Engineer: The target is a cupin domain protein from Microbacteriaceae, of the (S)-ureidoglycine aminohydrolase type: MIDSTLRTAALALQLTFDPVATEQVVDGTPQTGYAELEPLGAGEVGVWEMTAGAMSDTEVDELFIVIAGSAEVEFVDTGEKVAYGVGDIGRLHAGQRTIWRVADRIRKVYITPPAR

The starting design is a 71-residue minibinder: SEEDIKEMEELLDQFFAVATENFREIMGAKAEEKGGTFTDAEFNAFKALLQKEFDEMLEEYKEAVAADEAQ

The predicted pose of the binder on its target:
């Protein structure tokens, strides 16, 4: 049963931000932060945010919604680019290579499956 | 294992609850900003889209578990 204070905390949750690893920076000085909302450790529901800049990544299976800001995600292997804004649902698959381009910020609530 | 699937189902239920409540709050505020309301119909449409993604992710997970167990 999900605690109502947990659901309202996602937008206001204070995150500790770290610079994106040098080898993943595509442009600017992006930072990322995250916090797990589910403490079980097998899989996770959490909140993630990226600040202005561009970073590359290799994704895991993930479903998310955007709760603040926006980003453009380029899927390198196909050349597809998808714009995400508040309220949009996104789906990422393990192994997808991406570039996240963020003008101001993006914050999302996400789920990643438990290890099996 | 059945425990892995049960855990995935519980996580998806938690995600669904968190996602839908945040969406309702955010879109309600945006609508109010423009002098309107965020309707039940709009919220139900969002929930339907999220449920579809939920169901697909769960099915993919079950298939992966079955494949692991077949090895």

How does it sit on the target?

Analyst: All structures here are computed, and every verdict on binding is a prediction rather than a measurement. The binder lays two helices across a largely hydrophobic patch of target strands. On helix 1, F15 lies among the target's V45, L63, F64, V109, Y110 and I111. On helix 2, F46 and L50 cover target I89, while the residues from M57 onward reach target R91 and the loop from P113 to R116. This design is our first baseline.

Engineer: Near the end of helix 2, binder D68 forms a salt bridge with target R116. What does D68P do?

Analyst: The variant ranks far lower. Proline makes no lasting contact, and two distant interactions also go: binder A19 against target I65, and binder N22's hydrogen bond to the backbone of target R7. Proline removes the charge and cannot donate a helical hydrogen bond, so it probably costs helix stability as well as the salt bridge.

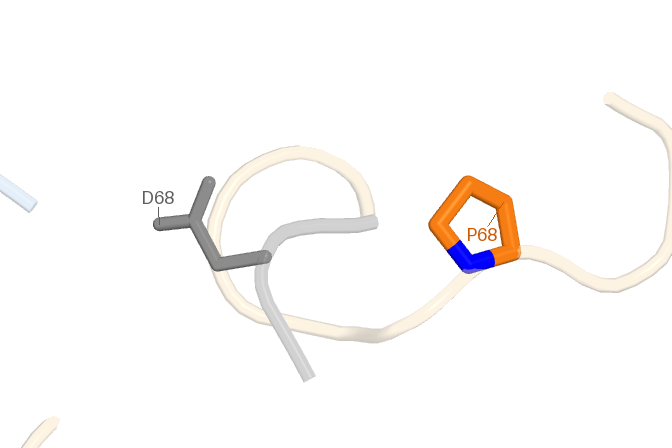
D68P with the old binder laid onto the new pose, the old side chain gray and the new one orange; target residues, blue in close-ups, are too distant to appear here. These views use one predicted model apiece and draw its polar contacts as dashes; some don't hold up in repeat predictions, and the text doesn't count them.

Engineer: Binder I26, on helix 1, rests against target L11 and I67. How does I26V fare?

Analyst: It is expected to be a stronger binder, and it becomes the baseline. Valine touches target V86 instead. A shorter branched side chain may fit this edge of the patch more easily, though the change of partners does not by itself explain the gain.

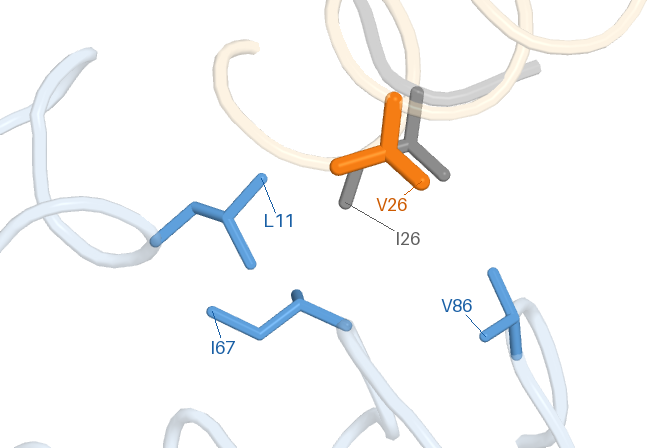
Binder mutation I26V with target L11, I67 and V86.

Engineer: On helix 2, E53 leans on target L63. What about E53M?

Analyst: That ranks far below the baseline. Methionine keeps L63 and adds target I89, which binder L49 now touches too, while binder F23 replaces A19 against target I65. These contacts do not explain so large a drop. Glutamate may suit a partly exposed site, with its carbons on the target and its charge in water.

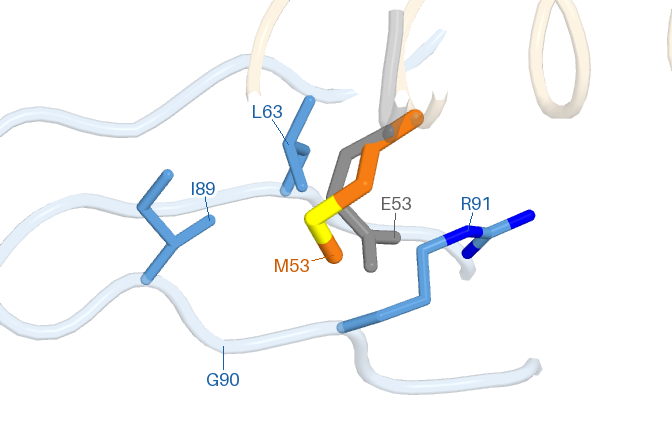
Binder mutation E53M with target L63, I89, G90 and R91.

Engineer: Binder L49, a turn earlier, only grazes target I89. What happens with L49Y?

Analyst: A weaker binder is expected. Tyrosine does settle against I89, and again binder F23 gains target I65 as A19 loses it. The bulky ring may nudge the helices out of their preferred seating.

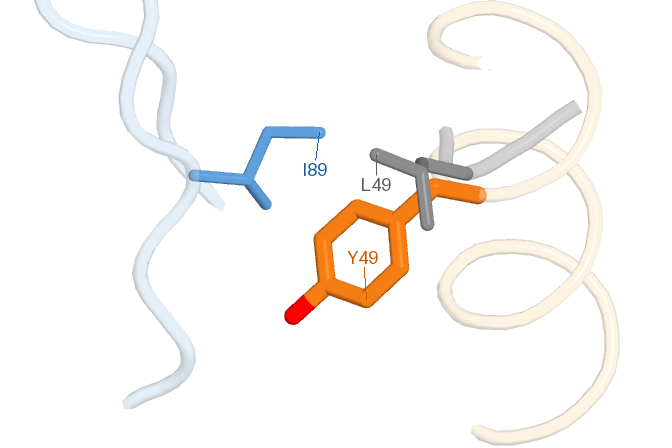
Binder mutation L49Y beside target I89.

Engineer: Its neighbor L50 sits against target I89. And L50W?

Analyst: It ranks much lower. Tryptophan touches target I65 and I89 and hydrogen-bonds to the backbone of G87, but binder F46 loses its hold on both isoleucines. The large indole appears to displace a neighbor that already covers them well.

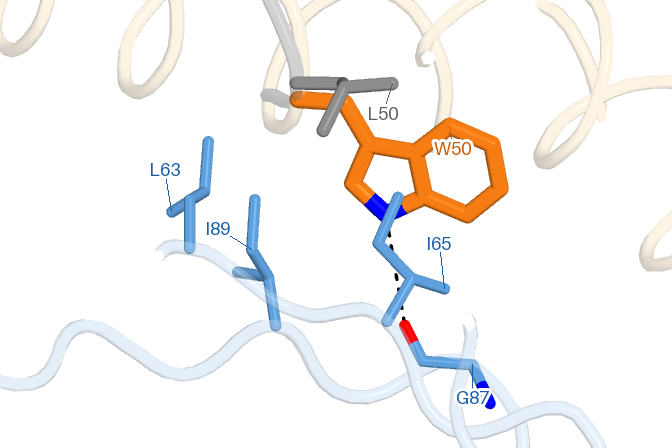
Binder mutation L50W with target L63, I65, G87 and I89.

Engineer: Back at binder L49, with its light touch on target I89, what does L49M give?

Analyst: The ranking is about level, so leucine stays. Methionine also just brushes I89. This marginal position seems to accept a flexible chain of similar size more readily than tyrosine's ring.

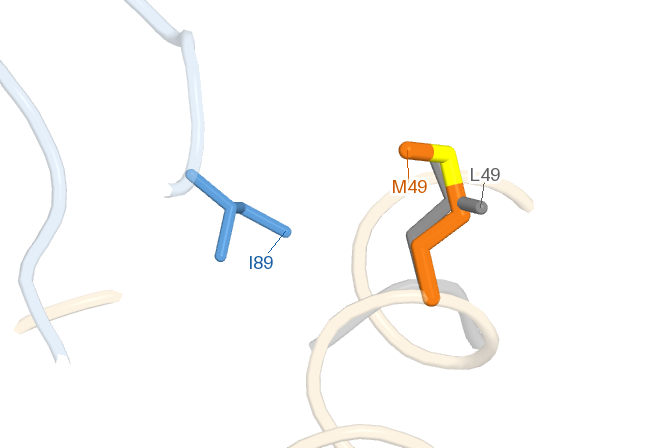
Binder mutation L49M beside target I89.

Engineer: Near the start of helix 1, D4 lies against target R116 in the baseline. How does D4L compare?

Analyst: It ranks higher and is carried forward alongside I26V. Leucine only skims target A115, so new packing hardly accounts for the result. Leucine generally favors a helix more than aspartate does, and it may steady this end of the binder.

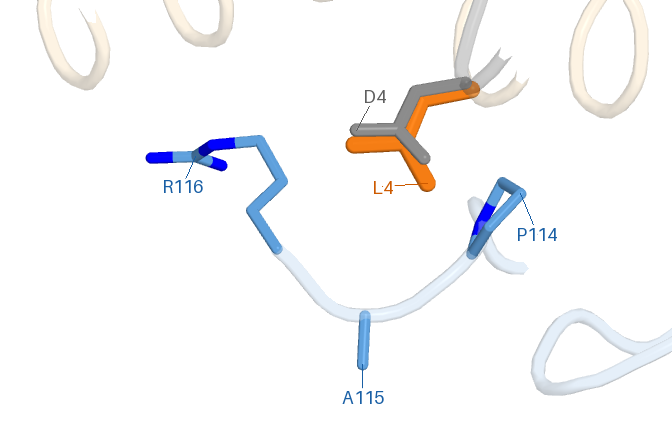
Binder mutation D4L with target P114, A115 and R116.

Engineer: Binder M8, a turn along, rests on target P113 and P114. What comes of M8W?

Analyst: This variant is expected to be a weaker binder. Tryptophan keeps both prolines and extends to target I111 and T112, but binder M57 loses P113. As with L50W, the larger residue seems to make its contacts at another's expense.

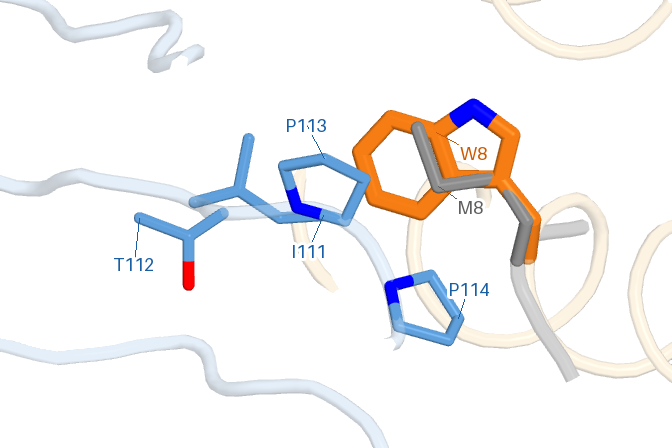
Binder mutation M8W with target I111, T112, P113 and P114.

Engineer: Binder F15 is surrounded by target V45, L63, F64, V109, Y110 and I111. Where does F15L land?

Analyst: Far lower in the ranking. Leucine picks up target I65 but no longer reaches L63 or F64, and binder E53 loses L63 too. Binder M8, L49 and L50 gain contacts without making up the difference. The broad phenyl ring probably fills this hydrophobic site in a way leucine cannot.

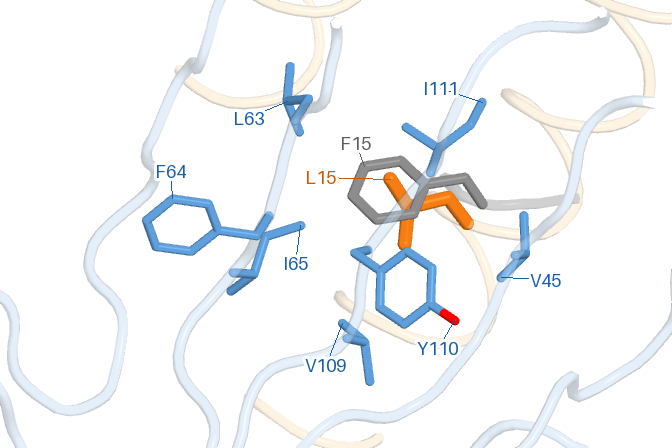
Binder mutation F15L among target V45, L63, F64, I65, V109, Y110 and I111.

Engineer: Further along helix 1, A19 touches target I65. What is the effect of A19M?

Analyst: It ranks lower. Methionine adds target V109, and new contacts elsewhere include a salt bridge from binder E25 to target R7. However, binder Q14, F15 and N22 lose their packing against target E38, F64 and A10, respectively. Alanine's small size likely lets the helix lie close to the strands.

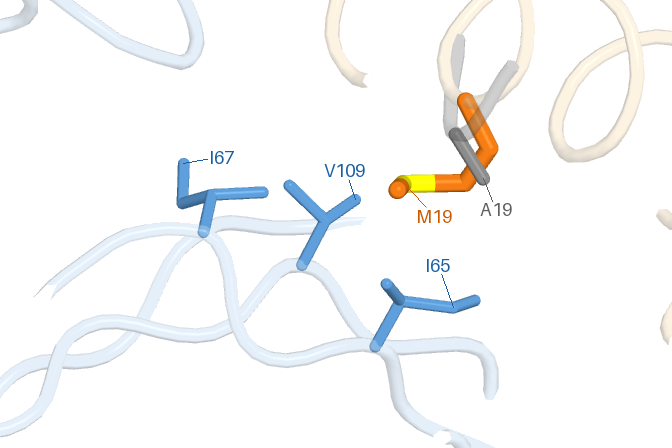
Binder mutation A19M with target I65, I67 and V109.

Engineer: Returning to binder D68 and its salt bridge with target R116, what about D68Y?

Analyst: The prediction is a weaker binder. Tyrosine finds no stable partner, and binder Y61 also loses R116. Both replacements at position 68 give up the charge pair and rank lower, which suggests that it matters. The steeper fall with proline may reflect added damage to the helix.

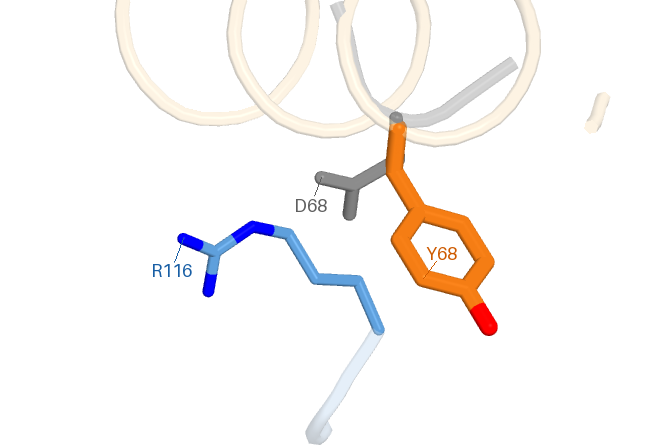
Binder mutation D68Y beside target R116.

Engineer: Binder F23, on helix 1, lies over target G87. How does F23K do?

Analyst: It ranks below the baseline. Lysine still reaches G87, but contacts shift along helix 1, and binder N22 loses a hydrogen bond to the backbone of target A10. A flat ring probably suits the exposed backbone at a glycine better than a flexible, charged chain does.

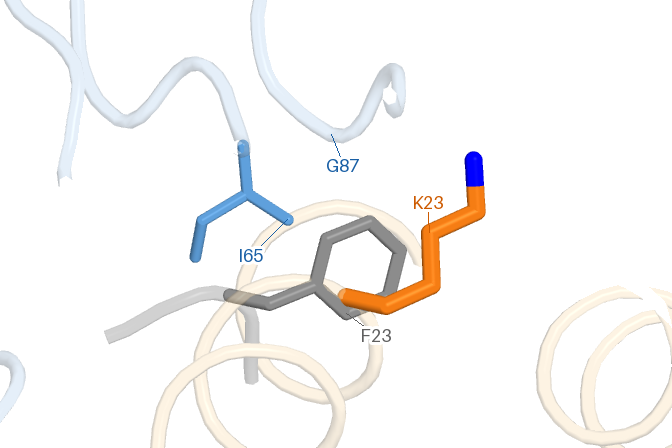
Binder mutation F23K with target I65 and G87.

Engineer: On helix 2, Y61 lies against target P113, P114 and R116 and hydrogen-bonds to the P114 backbone. What does Y61V do?

Analyst: It is expected to be a much weaker binder. Valine scarcely reaches P113, the hydrogen bond is gone, and binder L50 loses target I89, although binder L4 and V26 gain contacts. Tyrosine seems well matched to this loop, offering a ring to the prolines and a hydroxyl to the backbone.

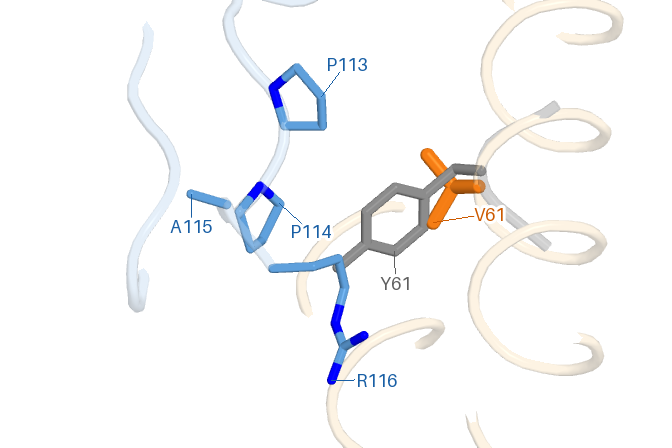
Binder mutation Y61V with target P113, P114, A115 and R116.

Engineer: Binder F54, on the same helix, makes only glancing contact with target L63. And F54M?

Analyst: That ranks higher, so it joins I26V and D4L in the baseline. Methionine nestles against L63. Its flexible chain can presumably bend toward the leucine where the rigid ring cannot, while keeping the position hydrophobic.

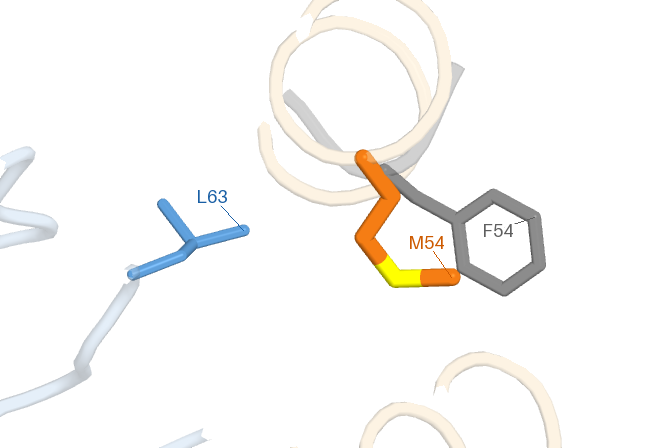
Binder mutation F54M beside target L63.

Engineer: T37, in the loop between the binder's helices, has no regular partner on the target. What happens with T37E?

Analyst: The ranking is essentially unchanged, and threonine stays. Glutamate finds no partner either, consistent with a position outside the interface.

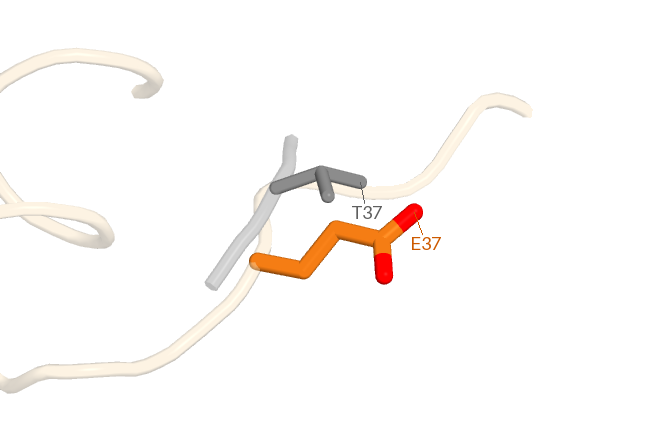
Binder mutation T37E, with no target residue near enough to draw.

Engineer: Binder E21, on helix 1, just brushes target T8 in the baseline. How does E21Q compare?

Analyst: It ranks about the same and is not kept. Glutamine lies against target R7 and hydrogen-bonds to it. A bond at the rim probably gains little over the bonds both groups could make with water.

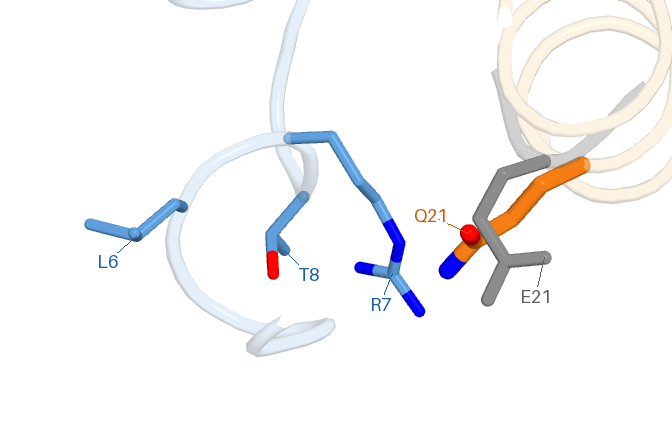
Binder mutation E21Q with target L6, R7 and T8.

Engineer: Next door, binder N22 touches target A10 and hydrogen-bonds to the backbone of T8, A10 and L11. What about N22V?

Analyst: It is expected to bind about as well, and asparagine stays. Valine gives up those bonds and meets target L11 and I67. Binder E25 also gains target L11, while binder V18 loses target L37. Hydrophobic packing appears to offset the lost polar contacts.

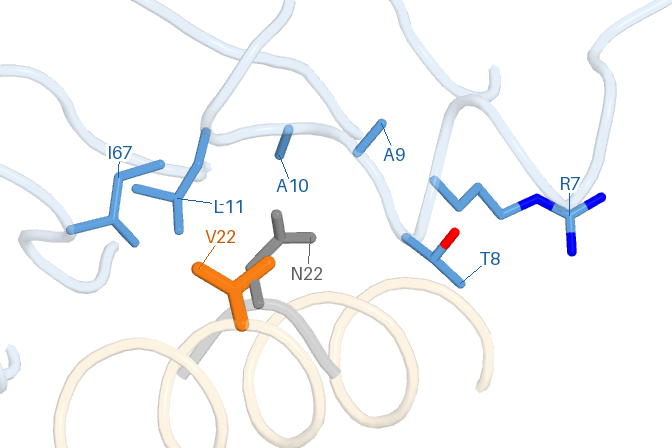
Binder mutation N22V with target R7, T8, A9, A10, L11 and I67.

Engineer: Which design ranks highest overall?

Analyst: The one carrying D4L, I26V and F54M. It ranks far above the start, and its interface is predicted with confidence. Of the changed residues, only M54 has a clear target contact in that model. The sequence is: SEELIKEMEELLDQFFAVATENFREVMGAKAEEKGGTFTDAEFNAFKALLQKEMDEMLEEYKEAVAADEAQ

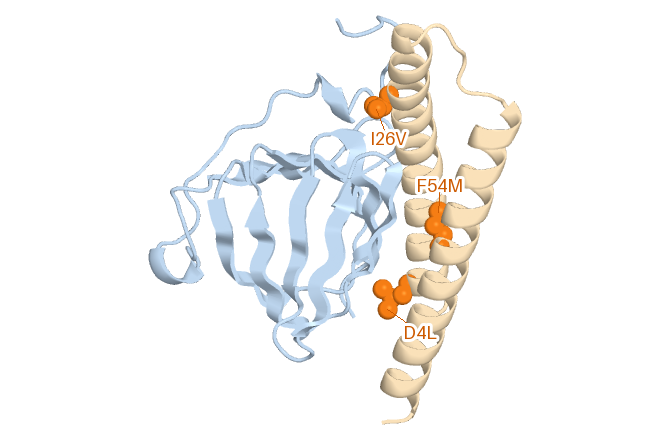
The whole final complex, with the target pale blue, the binder pale orange and the side chains that differ from the start as orange spheres.

Engineer: So what does this target want from a binder?

Analyst: The predictions favor a closely fitted hydrophobic face over the target's V45, L63, I65, I89, V109 and I111. On the binder, that means an aromatic ring at 15, a small residue at 19, F46 and L50 together over the isoleucines, and a flexible methionine at 54, with F23 covering target G87. The target's P113 to R116 loop is best met by binder M8 and M57, the ring and hydroxyl of Y61, and an acid at 68. Binder E60 pairs with target R91, though no variant tests it.

At the binder's edges, the predictions prefer leucine at 4, valine at 26 and glutamate at 53, and they tolerate the mutations tried at 21, 22 and 37. They argue against shrinking F15 or Y61, putting lysine at 23, or replacing D68, especially with proline. They also disfavor extra bulk at 8, 19, 49 and 50, where a larger side chain gains contacts of its own while other binder residues lose theirs.